# Side-chain replacements in a minibinder against a transcriptional regulator

The target was a transcriptional regulator with the sequence: MTHETKTMEVPVAIADRVQALIDGYVANEKFKTERKEVVNNFLAMDGLSCEMAVYSLAQDELLDTLRFVYELSGTNSKFIKNILTQSRENPKKALSDAQRSSVKSMLFNLINDPSVVSAMKEI

The starting minibinder had the sequence: RRRRRRRADELADYADDAIYRYLRRRGYDVPGTTSFTVDEDDDDDDTDTFIFTFDFRATNDDGSYTYTFTFKLTFPDDGSSTFTLTETTTAN

Predicted structure:
């Protein structure tokens, strides 16, 4: 999915900051496109395959997918917020066994939540 | 390598429960796993592959069946994982 672009002259004094904003936008659009494809693939699976696919995700994929689906869900979960904050502040820290199990269960349930399924159709 | 085996074992334990719930949702009476095997393929030092095979006895109004599920989990060196799941059924 591509967006319209426009060429403009940028003062040298702020060019680096403008480029950083553009890079951030592009990175975020790529993230959303990639996660949308992943979630659509999960939703195309039967229930057992979907469940095992979610539970087989490596931590980086698990957390990226959780962030995408959580933001899409519009729900408010202190646990999920804390996990996502922890991941952002310390990306190399492994989740505990209990945290990982909870995240996998919550992600599987969120992906299959009717409100998320409906929201996926609109984006 | 030992971390990947521990993670694979955790997924296999979960898979057993997930398969049980799956078969129950399909309308079977399931007493539980009747046999379980695990194979490890270490042909590539950078890739670990685990193959778990589960046999379940399942009964319904039509008869008795053995369901075999094969769960293959591969850990490539780049930190991502992939899986495949196959299902076969034999009438008893």
């Amino acid at each position: 999915m591509t967006h319209e672009t426009k060429t403009m002259e940028v003062p040298v004094a702020i060019a680096d900051r403008v480029q950083a904003l553009i890079d951030g936008y592009v990175a975020n659009e790529k993230f959303k496109t990639e996660r949308k494809e992943v979630v659509n693939n999960f939703l195309a699976m039967d229930g057992l395959s979907c469940e095992m696919a979610v539970y087989s995700l490596a931590q980086d994929e698990l957390l990226d997918t959780l962030r995408f689906v959580y933001e899409l869900s519009g729900t408010n979960s202190k646990f999920i917020k804390n996990i996502l904050t922890q991941s952002r502040e310390n990306p190399k820290k492994a989740l505990s066994d209990a945290q990982r199990s909870s995240v996998k269960s919550m992600l599987f349930n969120l992906i299959n939540d009717p409100s998320v399924v409906s929201a996926m159709k609109e984006i | 390598r030992r971390r990947r085996r521990r993670r694979a074992d955790e997924l296999a334990d979960y898979a057993d429960d997930a398969i049980y719930r799956y078969l129950r949702r399909r309308g079977y009476d399931v007493p539980g796993t009747t046999s379980f095997t695990v194979d490890e393929d270490d042909d590539d030092d950078d890739t670990d592959t685990f193959i778990f095979t589960f046999d379940f006895r399942a009964t319904n109004d039509d008869g008795s069946y053995t369901y075999t599920f094969t769960f293959k989990l591969t850990f490539p060196d780049d930190g991502s994982s992939t899986f495949t799941l196959t299902e076969t059924t034999t009438a008893n």

All structures and binding outcomes described here were computed predictions, and none was measured experimentally.

1. Y14H was tried, and modelled binding to the target rose. Tyr14, on the binder's first helix, had hydrogen-bonded to target Glu51 and rested against Glu51, Met52 and Tyr55. Histidine kept the hydrogen bond and the packing with Glu51 and Tyr55, but drew away from Met52. A smaller polar ring may have fitted this site more comfortably while still serving the carboxylate. The variant became the incumbent, the design on which the next replacement was made and against which it was judged.

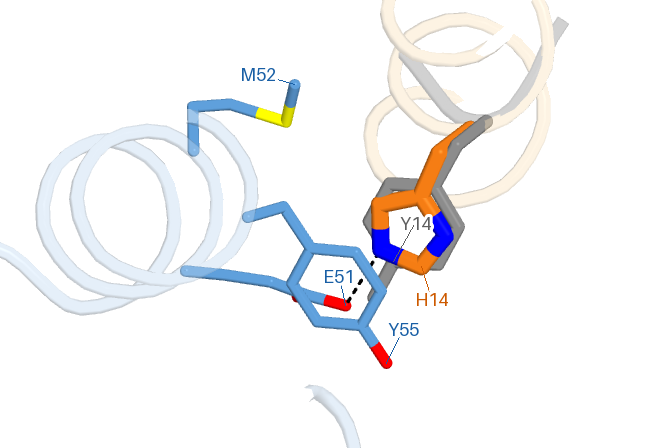
Binder replacement Y14H, with the old side chain in gray, the new one in orange, and target Glu51, Met52 and Tyr55 in blue. These views use one predicted model apiece and draw its polar contacts as dashes; a bond that most other predictions lack is treated as absent in the text.

2. After L85S, the predicted interface was about as stable as before. Leu85, on the binder's fourth strand, had lain against target Leu48, whereas serine only grazed target Ser49. This particular hydrophobic contact therefore seemed to contribute little. The incumbent was retained.

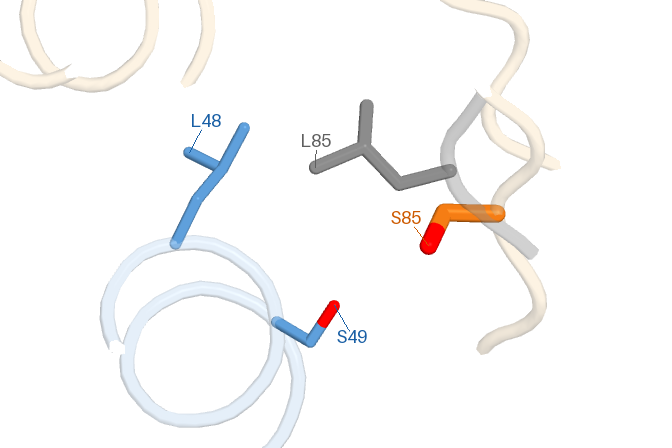
Binder replacement L85S beside target Leu48 and Ser49.

3. Of the incumbent and the A15I variant, the better predicted binder was the incumbent, by a wide margin. Ala15 of the binder's helix had sat against target Met52, and with isoleucine there the binder could not be placed reliably. No new contacts could be read, but a branched side chain probably needed more room than the alanine methyl group had occupied.

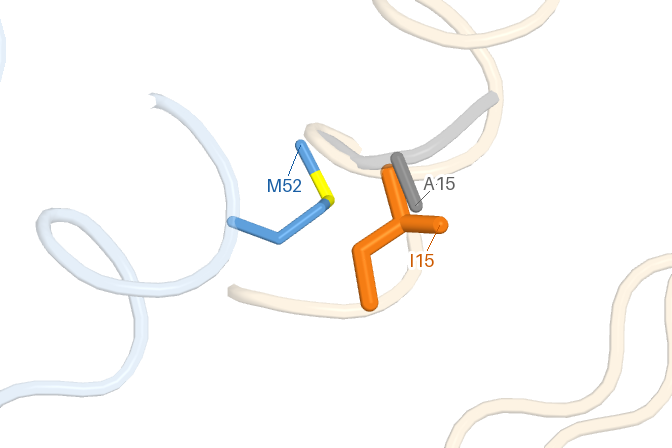
Binder replacement A15I beside target Met52.

4. Introducing F71W left a design expected to bind far more weakly. Phe71, on the binder's third strand, had contacted target Met52, and tryptophan reached target Ser56 as well. Binder Ala18 and Leu85 also gained packing with target Glu51 and Met52, respectively. However, binder His14 lost its hydrogen bond and packing with Glu51, and binder Leu11 parted from target Tyr55. The larger ring apparently shifted the helix on the target, at a cost that the new contacts did not repay.

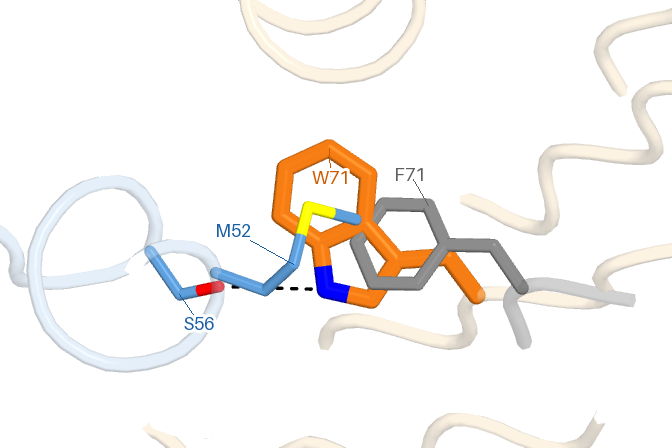
Binder replacement F71W with target Met52 and Ser56.

5. For F71V, the prediction was that the variant bound the target less well. Valine scarcely reached target Met52, which phenylalanine had packed against, and nearby binder Phe69 lost its contact with target Leu48. Together with the tryptophan result, this suggested that the position needed a hydrophobic group of about the size of phenylalanine. Phe71 stayed.

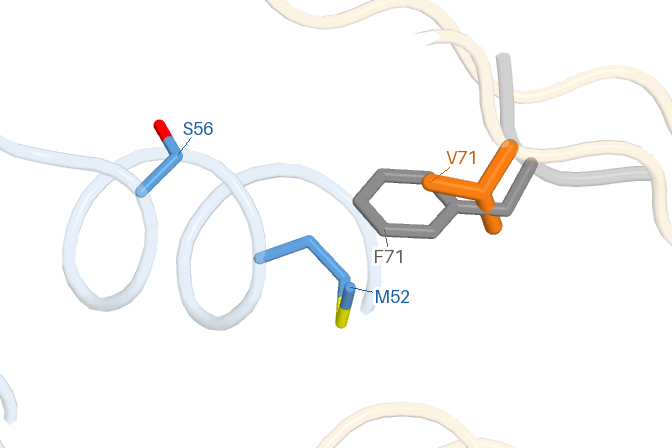
Binder replacement F71V with target Met52 and Ser56.

6. The computed affinity of the Y22H+V38M variant increased. On the binder's helix, His22 lay against target Leu48 just as tyrosine had, while position 38, on its first strand, made no lasting target contact as either valine or methionine. The contacts did not explain the gain, and neither replacement could be credited alone. Both passed into the new incumbent.

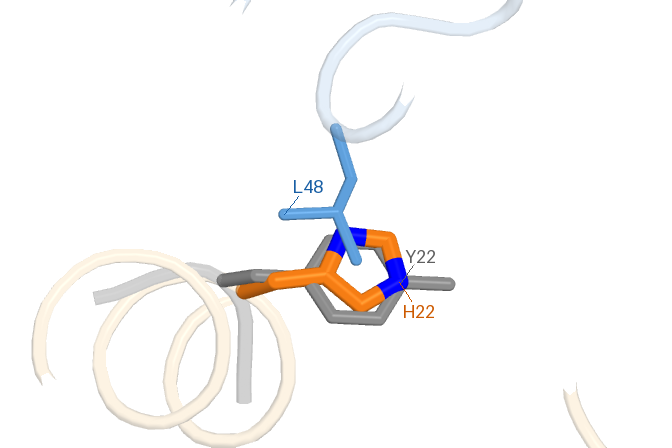
Binder replacement Y22H next to target Leu48.

7. When E10S+A18I+L85Y was tried, modelled binding dropped sharply. In the incumbent, binder Glu10 had formed a salt bridge with target Arg100 while lying near the like-charged Asp97. Binder Ala18 had lightly brushed target Leu48, Glu51 and Met52, and binder Leu85 had rested on target Leu48 and Ser49. The variant gave no dependable bound structure and was discarded. Loss of the salt bridge and crowding by either larger side chain were all possible causes, which could not be separated.

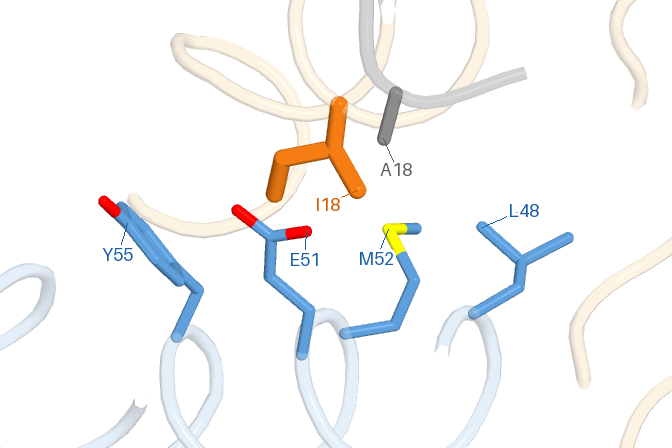
Binder replacement A18I among target Leu48, Glu51, Met52 and Tyr55.

8. The interface after L11F+R21P was predicted to be far less stable. Binder Leu11 had fitted against target Met52, Tyr55 and Ser56, and binder Arg21 had made a salt bridge with target Glu51. No trustworthy arrangement of the complex emerged once both were replaced. Phenylalanine may have been too bulky, while proline removed the positive charge and may have distorted the helix. Either could have been responsible, and neither was kept.

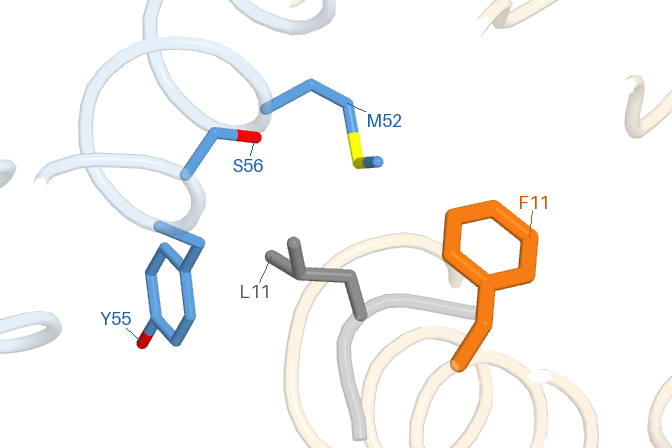
Binder replacement L11F with target Met52, Tyr55 and Ser56.

9. Between the incumbent and the R6E+F83M variant, neither was predicted to be the better binder. Arg6, on the binder's helix, had paired with target Asp97 but also lain near the positive Arg100. Glutamate made no persistent contact, and binder Glu10 no longer sat close to Asp97, so lost attraction may have been offset by relieved repulsion. On the binder's fourth strand, Met83 preserved the packing of phenylalanine with target Met52 and Ala53, and exchanged Ser56 for Ser49. Opposing effects of the two replacements could not be excluded, and the incumbent stood.

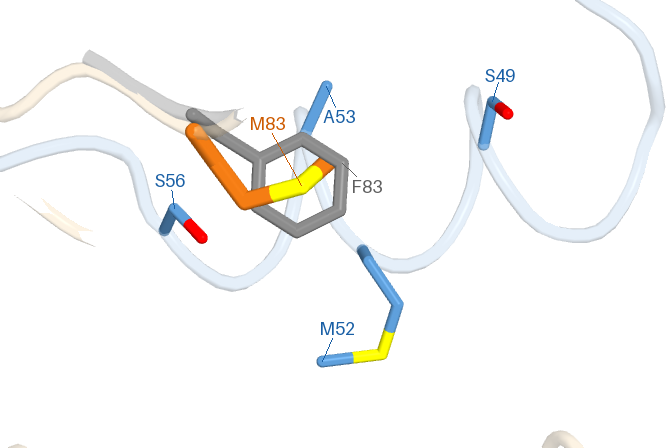
Binder replacement F83M with target Ser49, Met52, Ala53 and Ser56.

10. Swapping in A18H made the design a much weaker binder in the prediction. Binder Ala18 had only skimmed target Leu48, Glu51 and Met52, and histidine left the binding mode unresolved. The light contact of alanine thus seemed to mark a narrow gap with no room for a ring, a reading also consistent with the earlier variant containing A18I. Alanine was retained.

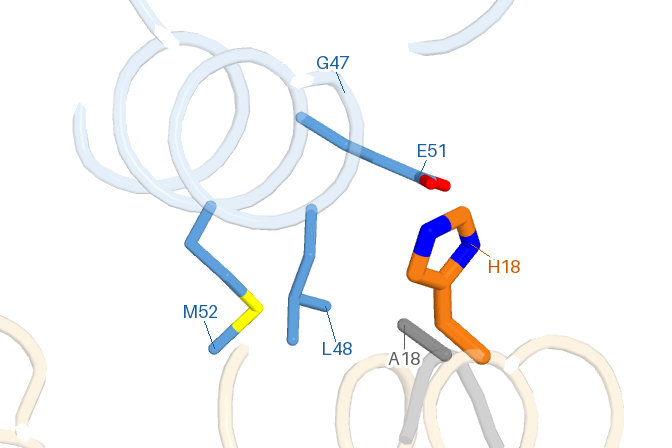
Binder replacement A18H among target Gly47, Leu48, Glu51 and Met52.

11. In the case of F56Q, computed binding was about the same. Position 56 of the binder, on its second strand, had no sustained contact with the target before or after the change. Elsewhere, binder Arg7 gained a hydrogen bond to the backbone of target Ser56, without evident net benefit. The replacement was not carried forward.

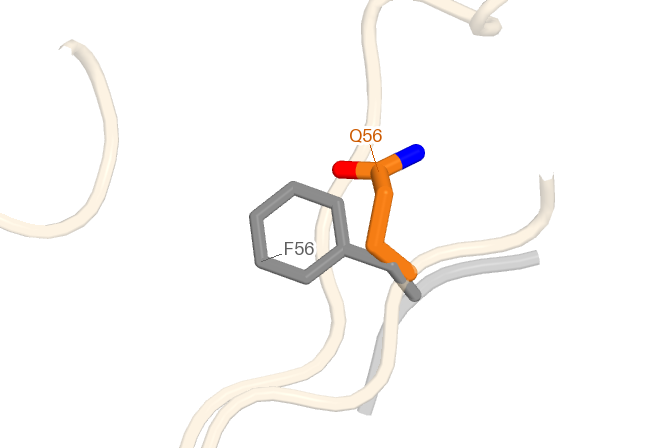
Binder replacement F56Q, with no target residue near enough to be drawn.

12. The predicted affinity of the D9E+Y20P+P76N variant increased. Binder positions 9 and 20, on the helix, and 76, on the third strand, made no steady contact with the target in either design. Binder His22, however, gained packing against target Gly47 and a hydrogen bond to target Glu51. The benefit was probably indirect: proline might have adjusted the helix near His22, although no variant isolated it. All three replacements entered the incumbent.

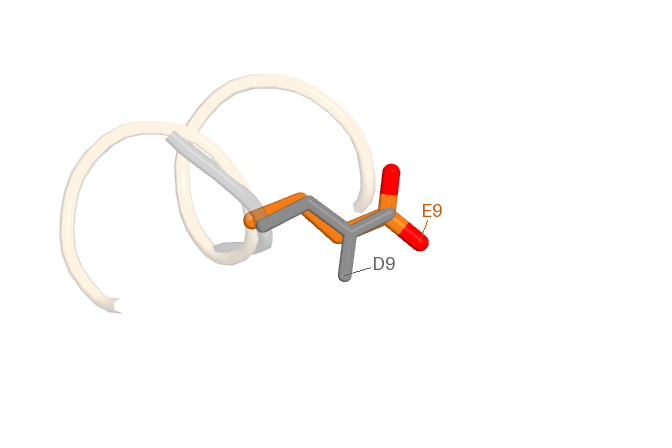
Binder replacement D9E, with no target residue close enough to appear.

13. A18K was tried, and binding fell steeply in the model. Unlike the lightly touching alanine, lysine pressed against target Glu51 and Met52. At the same time, binder Ala15 lost contact with Met52, binder Arg21 lost its salt bridge with Glu51, and binder His22 left target Gly47. A positive charge near Glu51 might have seemed complementary, but the long side chain apparently displaced its neighbours. As in the other variants that enlarged position 18, lack of space was a likely explanation, and Ala18 remained.

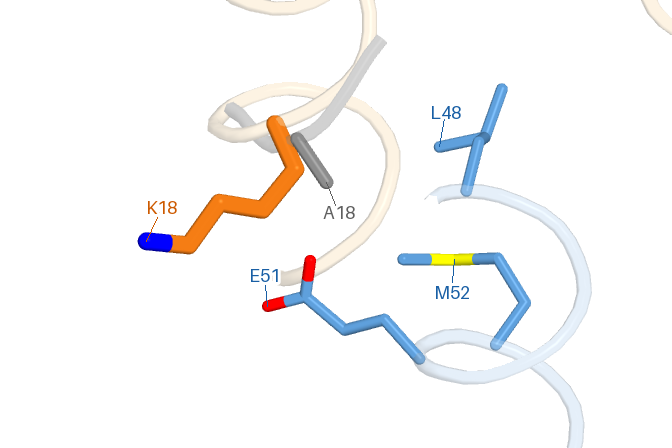
Binder replacement A18K with target Leu48, Glu51 and Met52.

14. Following L11I, the modelled interface was more stable. Leucine at this position of the binder's helix had touched target Met52, Tyr55 and Ser56, whereas isoleucine kept only Ser56. Binder Leu85 also lost its packing with target Ser49, and binder Arg6 no longer lay near the like-charged target Arg100. Reduced repulsion or an easier steric fit may have outweighed the lost packing, though the contacts did not settle the matter. This variant became the incumbent.

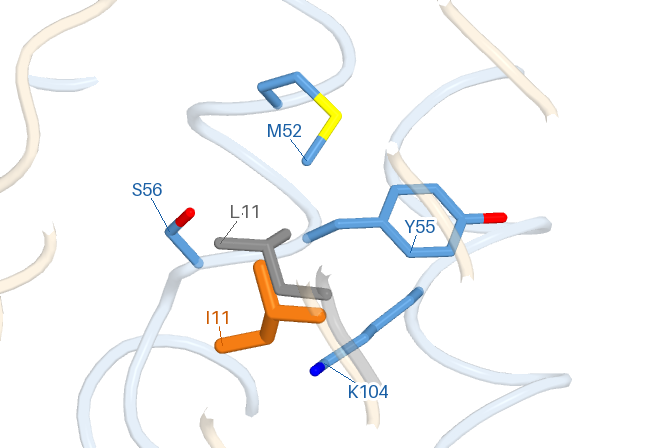
Binder replacement L11I with target Met52, Tyr55, Ser56 and Lys104.

15. Of the incumbent and the H14W variant, the prediction strongly favored the incumbent. Binder His14 had hydrogen-bonded to target Glu51 and lain against Met52 and Tyr55, but tryptophan yielded no credible placement on the target. Since histidine had also outperformed tyrosine, the site appeared to prefer a compact ring able to reach Glu51 without crowding the surrounding residues.

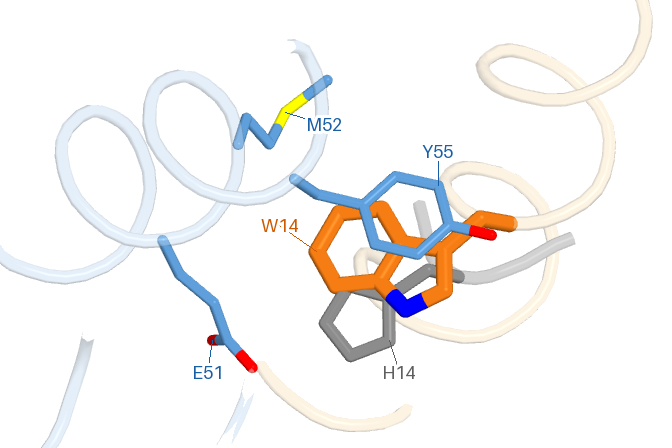
Binder replacement H14W with target Glu51, Met52 and Tyr55.

16. Introducing I19V+V30P+P31L gave a weaker predicted binder. Val19, on the binder's helix, still met target Leu48 as isoleucine had, and binder loop positions 30 and 31 had no regular target contact in either design. Binder Arg6 again approached target Arg100. That repulsion, a thinner hydrophobic cover over Leu48 or an altered loop could each have contributed. The incumbent was unchanged.

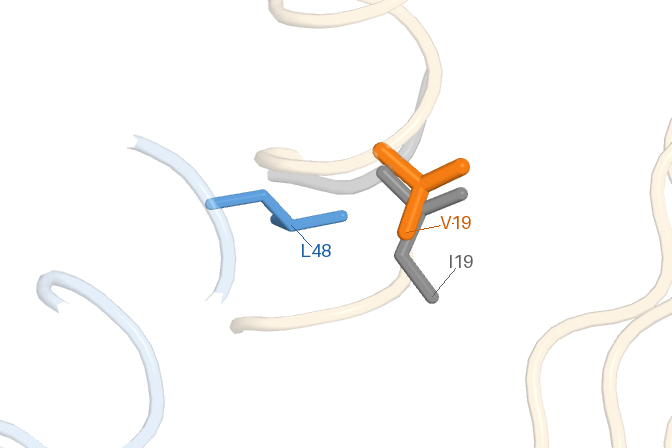
Binder replacement I19V next to target Leu48.

17. As for I11L+D29P+T82I, the variant was computed to bind less well and was not adopted. Restored binder Leu11 regained target Met52 and Tyr55 alongside Ser56, and binder Leu85 regained target Ser49. However, binder Arg6 moved near target Arg100, binder Arg7 lost its packing against that residue, and binder Ser81 lost its hydrogen bond to the backbone of target Ser56. Binder positions 29, in a loop, and 82, on the fourth strand, formed no stable target contact before or after. The result agreed with the earlier advantage of Ile11, although the accompanying replacements may have shared responsibility.

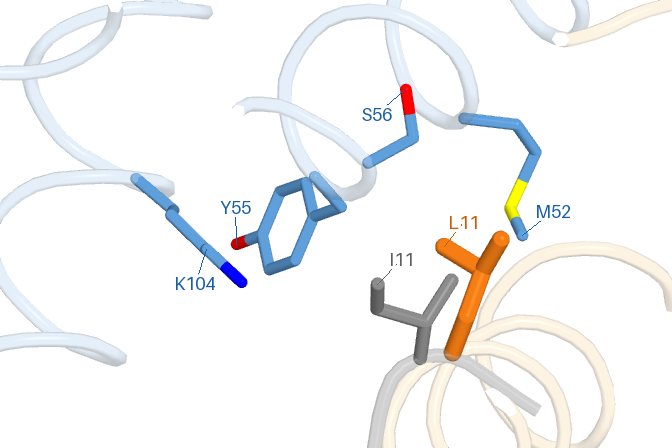
Binder replacement I11L with target Met52, Tyr55, Ser56 and Lys104.

The best design overall was variant 14, which carried D9E+L11I+Y14H+Y20P+Y22H+V38M+P76N. It was predicted to bind far better than the starting design, and its interface was modelled with confidence.

Its sequence was: RRRRRRRAEEIADHADDAIPRHLRRRGYDVPGTTSFTMDEDDDDDDTDTFIFTFDFRATNDDGSYTYTFTFKLTFNDDGSSTFTLTETTTAN

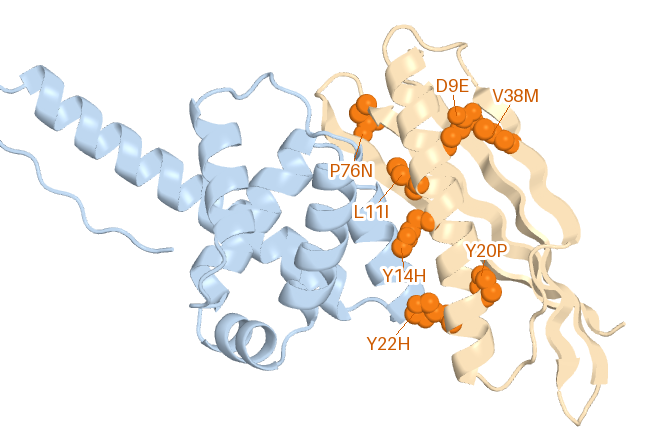
The whole final complex, with the target in pale blue, the binder in pale orange, and side chains that differ from the start as orange spheres.

Taken together, the predictions favored a binder that covered target Leu48 and Met52 with closely fitted hydrophobic side chains. Binder Ile19, Phe69 and Leu85 met Leu48, although Leu85 appeared dispensable, while binder Ala15, Phe71 and Phe83 met Met52. Phenylalanine was preferred at position 71, and isoleucine at position 11, against target Ser56. Target Glu51 was best served by polar partners, with compact histidines at binder positions 14 and 22 and a salt bridge from Arg21. Further along the site, binder Arg7 paired with target Asp97, binder Glu10 with target Arg100 and Lys104, and binder Ser81 with the backbone of target Ser56, though none of these pairings was tested in isolation.

Above all, the predictions disfavored added bulk where the binder lay close to the target. Alanine was preferred at binder positions 15 and 18 over every larger residue tried, and tryptophan was heavily penalized at positions 14 and 71. Shrinking Phe71 to valine was also unfavorable. The favored design thus kept small residues in the middle of the helix face, matched its hydrophobic side chains to the space available, and left the polar contacts with target Glu51 intact.